# Designing a nanobody against a flavodoxin-like protein

The target is a flavodoxin-like domain-containing protein from Candidatus Aenigmatarchaeota archaeon.

Target sequence: MKIIMAFSSGDNSAEAIIDLLLSRSKKKFYNVKLSDVSKVKSFDIFELASLKVPDVVTEKLENRVSEMIRKGKKHLIISGQLSIITKYGYVPLINIEGCKNLNPWMIIFFDIIGSDSRGDQQSMDRQYALLLSTITESFLKTIKVDIKNINKSIKELSNIIKEMV

Starting nanobody, numbered sequentially along the chain: QVQLVETGGGLVQAGGSLRLSCVASGGTLRIFNMGWFRQAPGKERDFVAGIIIEVDYTYYQDSVKGRFTISRDNAKNTVYLQMNSLKPEDTAVYYCKADYDLEDDDYDSEEVWGRGTLVTVSS

Modelled complex:
Amino acid sequence: MKIIMAFSSGDNSAEAIIDLLLSRSKKKFYNVKLSDVSKVKSFDIFELASLKVPDVVTEKLENRVSEMIRKGKKHLIISGQLSIITKYGYVPLINIEGCKNLNPWMIIFFDIIGSDSRGDQQSMDRQYALLLSTITESFLKTIKVDIKNINKSIKELSNIIKEMV
Amino acid sequence: QVQLVETGGGLVQAGGSLRLSCVASGGTLRIFNMGWFRQAPGKERDFVAGIIIEVDYTYYQDSVKGRFTISRDNAKNTVYLQMNSLKPEDTAVYYCKADYDLEDDDYDSEEVWGRGTLVTVSS
């Protein structure tokens, strides 16, 4: 089974892009969203600001993925923003150990043109995505997303997911 | 064939508000994305705001974030642009765009544009 991890900076645009892709697909793929995982009842905003945020989110993500696999769900795409900015700085939402355990085939980074996400957070997210891909021996694909013409990004992405099957 | 009709343009003073409407019609084609663009005199058509219909995801050009809001009404096949805190530099012809699926083909799509509605913001 091949797992894709798809990340964006500063917002949930990756989740929306994957949702749009899957809504137009005849194949059964599952979008496992980080925003759903990070909003679990036992998780609050103060934990998002702490040094334990990556470990907590990662554990919940691994549990969600394991449950979906046990239920026979196949073709999983994990999507979400890669990090948050706190008053203490950059905090990733996924730690290295969890990413290795999930064993992605490909990591996709959405490079959004003409948006606020082009700042320092996007630069750090790009570097962290490269680190994750290197450590997990995953392919790394950068997809430039032009918000003026999202259709082109969807067509490019569709070609990638056809290779999962 | 999908057709788009924009309404709601007009003259307004700086700091004022306008609401644009874009009504889509034309058979059974599935519209999955709609957006607003604008063209000021002597300039190229520029993106303003968009919405992915199926997931209600909205996205904006930086210069209008916090001032403009895109929304939709599924029952009426209509997309709105609420424009607040208008500035003279918002003066332009505003165009609606829709992206729709060519039935049954994987990810093939076409785009269509409306005729535009003029927004003039006086100082």

All structures and outcomes here come from comparing computed predictions, and none is measured.

## The loops around target Arg24 and Lys155

Does Phe32→Trp/Asp108→Glu help, hurt or make no difference? It helps predicted binding, and this design becomes the reference, the best so far, on which the next trial builds. In CDR1, Trp32 keeps the phenylalanine's contacts with target Leu20, Arg24 and Asn151 and adds Ile154. In CDR3, Glu108 preserves the salt bridge to target Lys155. The larger ring may fill the surface better, but this trial cannot separate the mutations.

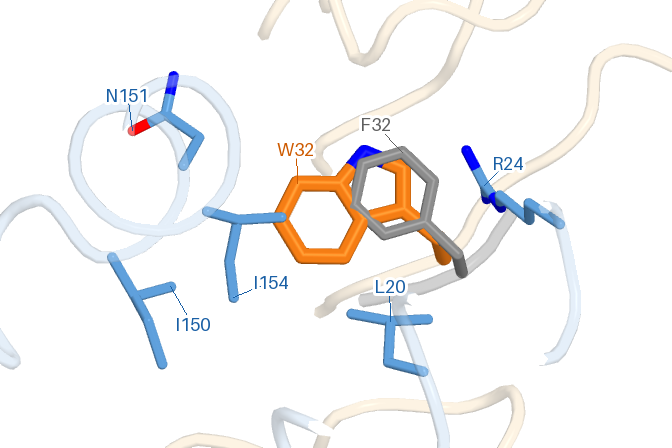
Phe32→Trp, with the old side chain gray, the new one orange, and target Leu20, Arg24, Ile150, Asn151 and Ile154 blue. Dashes in these pictures mark polar contacts in a single prediction; only those that persist from model to model count as bonds in the text.

Does Tyr107→Asp/Glu108→Tyr strengthen the binder's hold? No, predicted binding gets far weaker. Tyr107 lies against target Leu20, Leu21 and Ile154 and hydrogen-bonds to Arg24, while binder Glu108 pairs with target Lys155. The mutant cannot be placed reliably. Losing the ring, the salt bridge or both could be responsible.

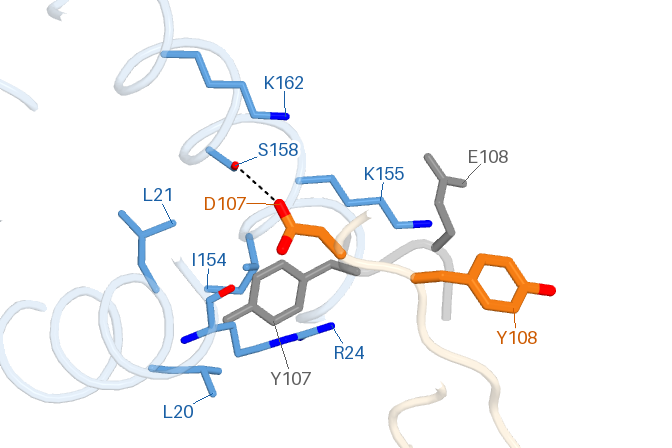
Tyr107→Asp/Glu108→Tyr beside target Leu21, Arg24, Ile154 and Lys155.

Can Leu29→Ser/Arg30→Gly be made without losing binding? No, binding is expected to drop sharply, and no dependable complex emerges. In the reference, Leu29 has no stable target contact, while Arg30 rests against target Arg24 despite their shared charge. Serine and glycine may loosen CDR1, though the contacts cannot establish this.

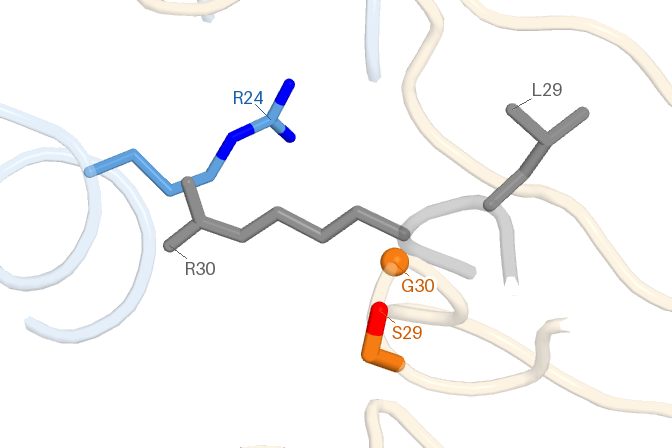
Leu29→Ser/Arg30→Gly with target Arg24.

What does Asp106→Gln do to the strength of the complex? It greatly weakens the modelled complex, leaving its arrangement uncertain. Asp106 holds target Lys155 through a salt bridge and a backbone hydrogen bond. Neutral glutamine cannot form that bridge, a plausible cause of the loss.

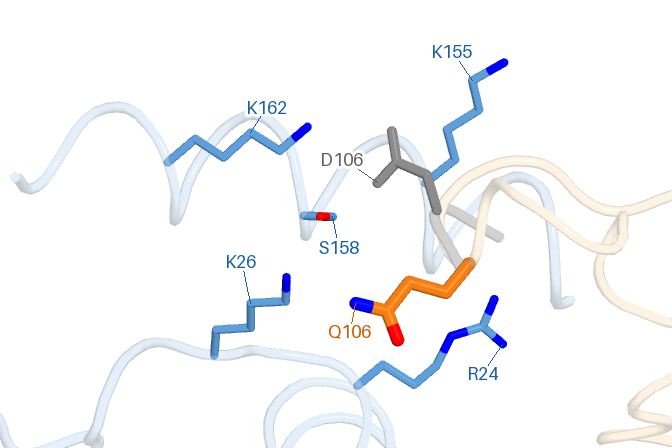
Asp106→Gln near target Arg24, Lys26 and Lys155.

Is Arg30→Tyr helpful, harmful or neutral? It is very harmful to predicted binding. Tyrosine removes a positive charge beside target Arg24, which looks favorable, yet the binder no longer settles into a trustworthy position. Arginine's packing or its effect on loop shape may outweigh the repulsion, which would also fit the glycine result.

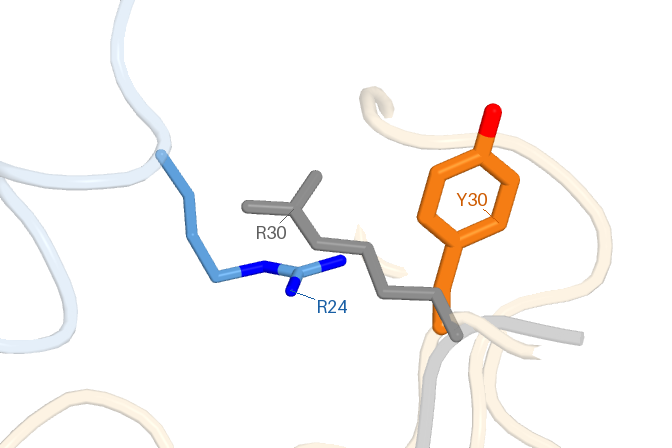
Arg30→Tyr beside target Arg24.

## CDR2 and the helix bearing target Leu20

Does Val55→Leu tighten the binder's grip? No, the computed grip is much weaker. Valine sits against target Asp19 and Leu20, and the leucine variant gives no reliable structure to inspect. Both side chains are hydrophobic, so valine's shorter, beta-branched shape may be what suits this spot.

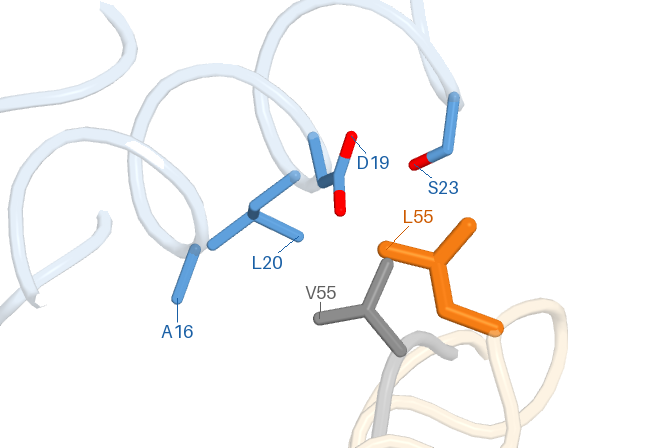
Val55→Leu with target Ala16, Asp19, Leu20 and Ser23.

Can Glu54→Arg be introduced without sacrificing binding? Yes, predicted binding improves greatly, and this becomes the reference. Glu54 touches target Leu20 and forms a salt bridge with Arg24. Arginine gives up that bridge, keeps the leucine contact, and lies against target Ser23, hydrogen-bonding to its backbone. The binder also shifts: its Tyr57 meets target Ile147, its Tyr59 meets target Lys148, and its Asp105 bonds backbone to backbone with target Arg24. Binder Arg30 no longer puts its charge beside that arginine. The gain may therefore reflect the whole rearrangement.

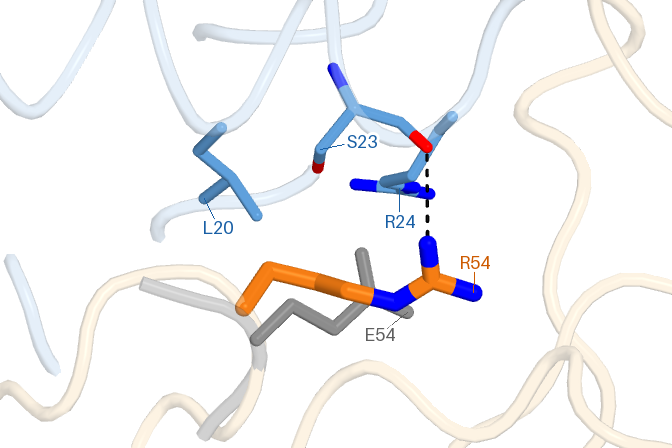
Glu54→Arg beside target Leu20, Ser23 and Arg24.

## The target's hydrophobic surface and neighboring basic loop

How does Asp105→Gln/Tyr107→Gln affect the strength of the complex? It is predicted to weaken it severely. Asp105 hydrogen-bonds along target Arg24, Ser25 and Lys26, whereas Gln105 makes no lasting contact. Binder Gln107 bonds to target Arg24 but lacks tyrosine's packing against Leu21 and Ile154, and the binder moves. The new polar contacts apparently cannot cover the combined losses.

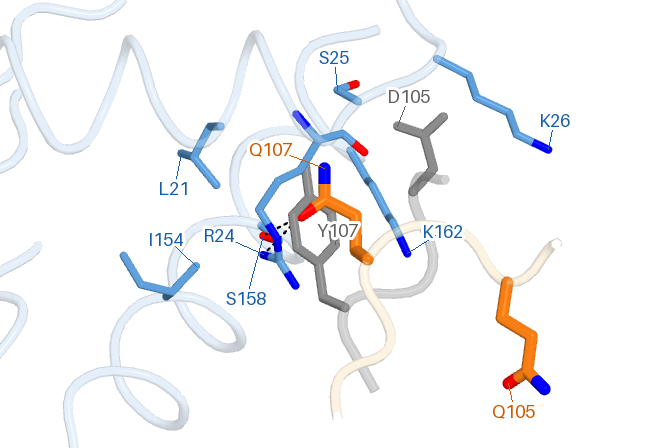
Asp105→Gln/Tyr107→Gln with target Leu21, Arg24, Ser25, Lys26 and Ile154.

Does Ile52→Leu/Tyr59→Arg help, hurt or change nothing? It hurts predicted binding. Leu52 retains target Leu20 and Ile150 but loses Ile147. Binder Arg59 hydrogen-bonds to the backbone of target Ile147 and trades tyrosine's Lys148 contact for Ile150. The binder shifts, and its Arg54 lets go of target Ser23. Either mutation could be responsible.

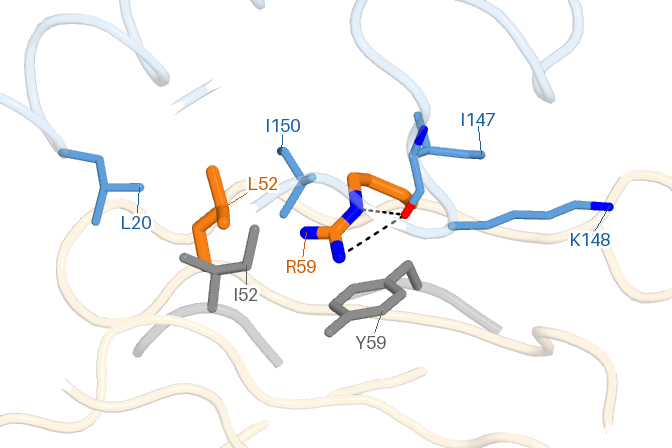
Ile52→Leu/Tyr59→Arg near target Leu20, Ile147, Lys148 and Ile150.

Does Asp101→Gly/Tyr107→Phe make the binder hold more firmly? No, modelled binding is far weaker, with no credible placement. Glycine removes the salt bridge from Asp101 to target Arg24. Phenylalanine keeps a ring but lacks the hydroxyl that bonds to the backbone of target Leu21. The cost of each cannot be separated here.

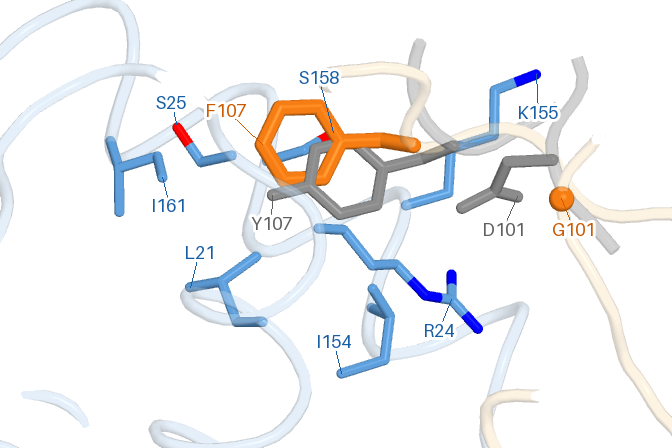
Asp101→Gly/Tyr107→Phe with target Leu21, Arg24, Ile154 and Ser158.

Can the binder take Asp105→Tyr without losing affinity? No, predicted affinity falls steeply. Tyrosine touches only target Lys26, giving up the hydrogen bonds along Arg24, Ser25 and Lys26. As the glutamine variant also suggests, a short acidic side chain seems to fit this basic loop better than a longer neutral one.

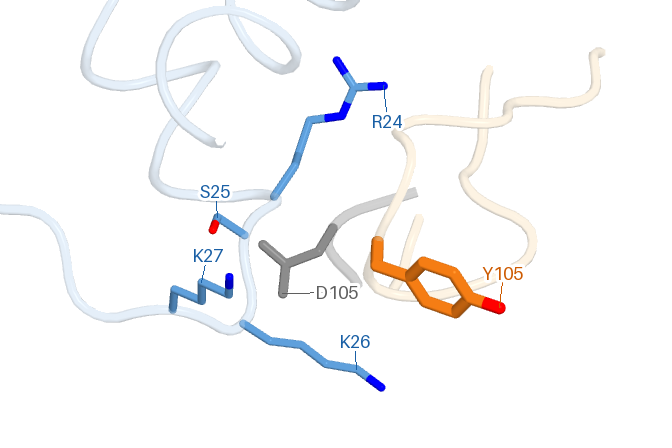
Asp105→Tyr beside target Arg24, Ser25, Lys26 and Lys27.

What does Trp32→Phe do to the complex? It weakens it greatly in the prediction. The smaller ring keeps target Leu20, Arg24 and Asn151 but misses Ile150, which tryptophan reaches in the current reference. This reversal isolates position 32 and suggests that tryptophan's broader hydrophobic surface matters, at least alongside binder Arg54.

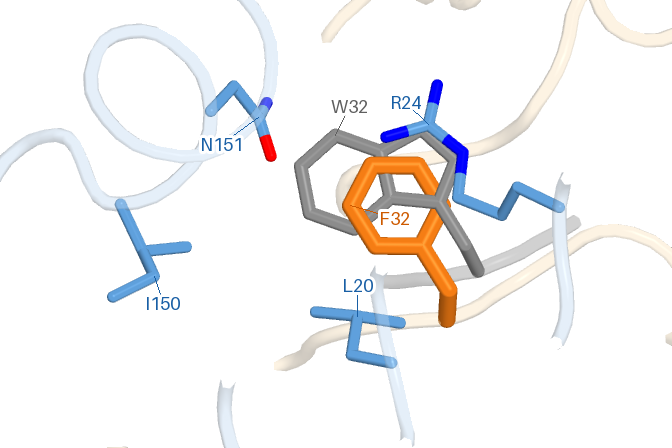
Trp32→Phe among target Leu20, Arg24, Ile150 and Asn151.

Is Ile52→Asp a gain, a loss or neither? It is a large loss in computed binding. Isoleucine spans target Leu20, Ile147 and Ile150, while aspartate reaches only Leu20. Besides losing packing, the mutation probably pays a price for putting a charge among nonpolar side chains.

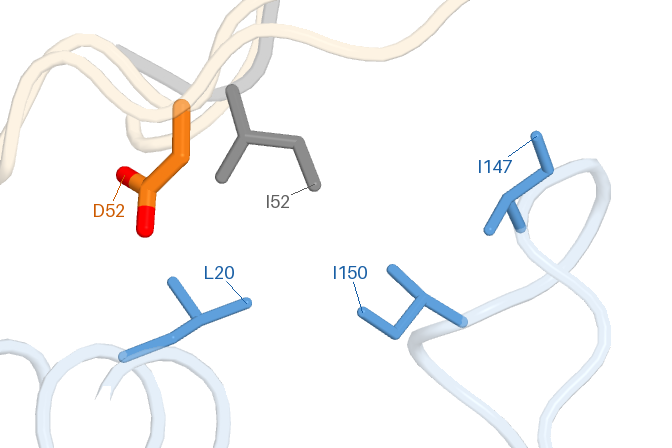
Ile52→Asp with target Leu20, Ile147 and Ile150.

Does Asp101→Asn strengthen the hold on the target? No, expected binding is much weaker, and the binder's position becomes uncertain. Asparagine is nearly the size of aspartate but cannot form its salt bridge with target Arg24. That points to the charge itself, consistent with the earlier trial containing glycine here.

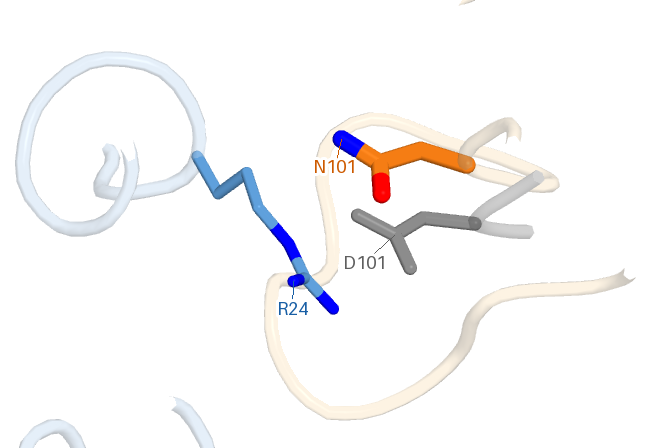
Asp101→Asn beside target Arg24.

Can Tyr107→Asn be made at no cost to binding? No, a large drop is predicted. Tyrosine packs against target Leu21, Arg24, Ile154 and Ser158 and bonds to the Leu21 backbone. Asparagine offers only a hydrogen bond to target Ser158, and the binder shifts, separating its Arg54 from target Ser23. Like aspartate and glutamine, it seems unable to replace the ring's packing.

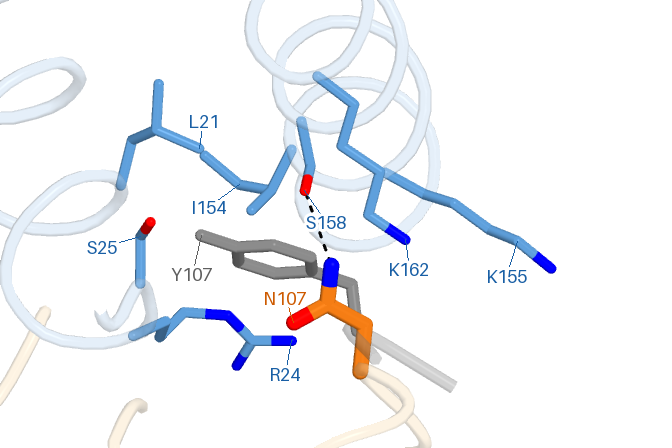
Tyr107→Asn near target Leu21, Arg24, Ile154 and Ser158.

What does Ile52→Trp do to the strength of the complex? It strengthens the modelled complex and becomes the reference. Tryptophan keeps target Leu20, Ile147 and Ile150 and extends to Ala16 and Ile17. Binder Tyr57 gains a hydrogen bond to target Ser13, although binder Arg54 and Val55 lose touch with target Leu20. Wider hydrophobic coverage probably explains the gain, since the leucine and aspartate variants both cover less.

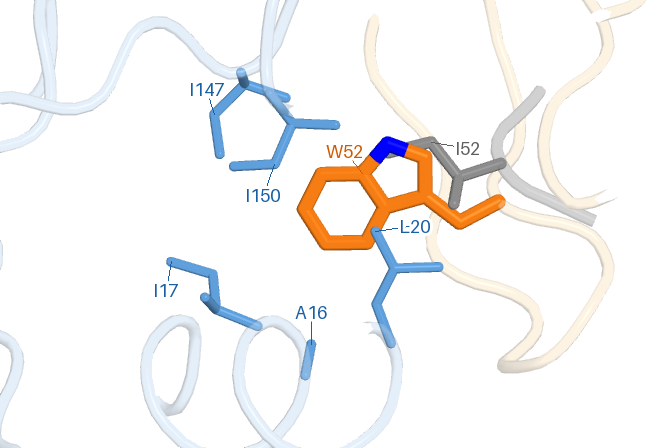
Ile52→Trp among target Ala16, Ile17, Leu20, Ile147 and Ile150.

## The whole interface

The best design carries Phe32→Trp/Ile52→Trp/Glu54→Arg/Asp108→Glu. Its interface is confidently modelled, and its predicted binding is far better than the starting nanobody's.

Final sequence: QVQLVETGGGLVQAGGSLRLSCVASGGTLRIWNMGWFRQAPGKERDFVAGIWIRVDYTYYQDSVKGRFTISRDNAKNTVYLQMNSLKPEDTAVYYCKADYDLEDDDYESEEVWGRGTLVTVSS

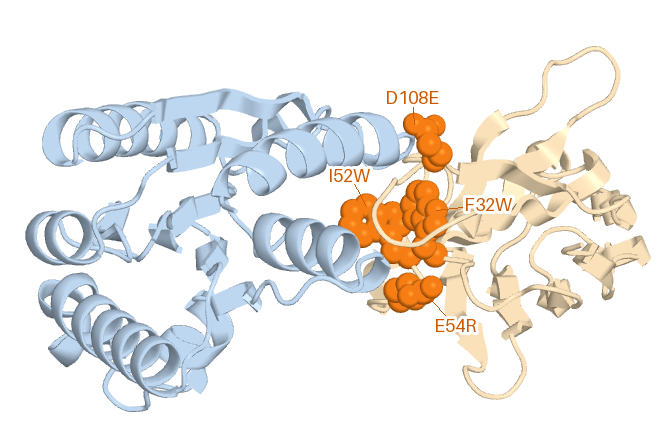
The final complex, with the target pale blue, the binder pale orange and the side chains that differ from the start as orange spheres.

The predictions favor large aromatic side chains over the target's hydrophobic surface. Binder Trp32 and Trp52 share target Leu20 and Ile150, while binder Tyr107 covers target Leu21 and Ile154 and adds hydrogen bonding. In CDR2, they favor compact valine at 55 and arginine at 54, which reaches the backbone of target Ser23.

Facing the target's basic residues, they favor an acidic CDR3: Asp101 for target Arg24, and Asp105 for the adjoining loop. Binder Glu108 pairs with target Lys155, though its advantage over aspartate is never isolated.

The changes to avoid, on these predictions, are neutralizing the binder's aspartates at 101 and 105, putting an acid at 52, and shrinking the rings at 32 or 107. Binder Arg30 and Asp106 are also best retained: neither shows a contact in the final model, but replacing either is costly in an earlier reference.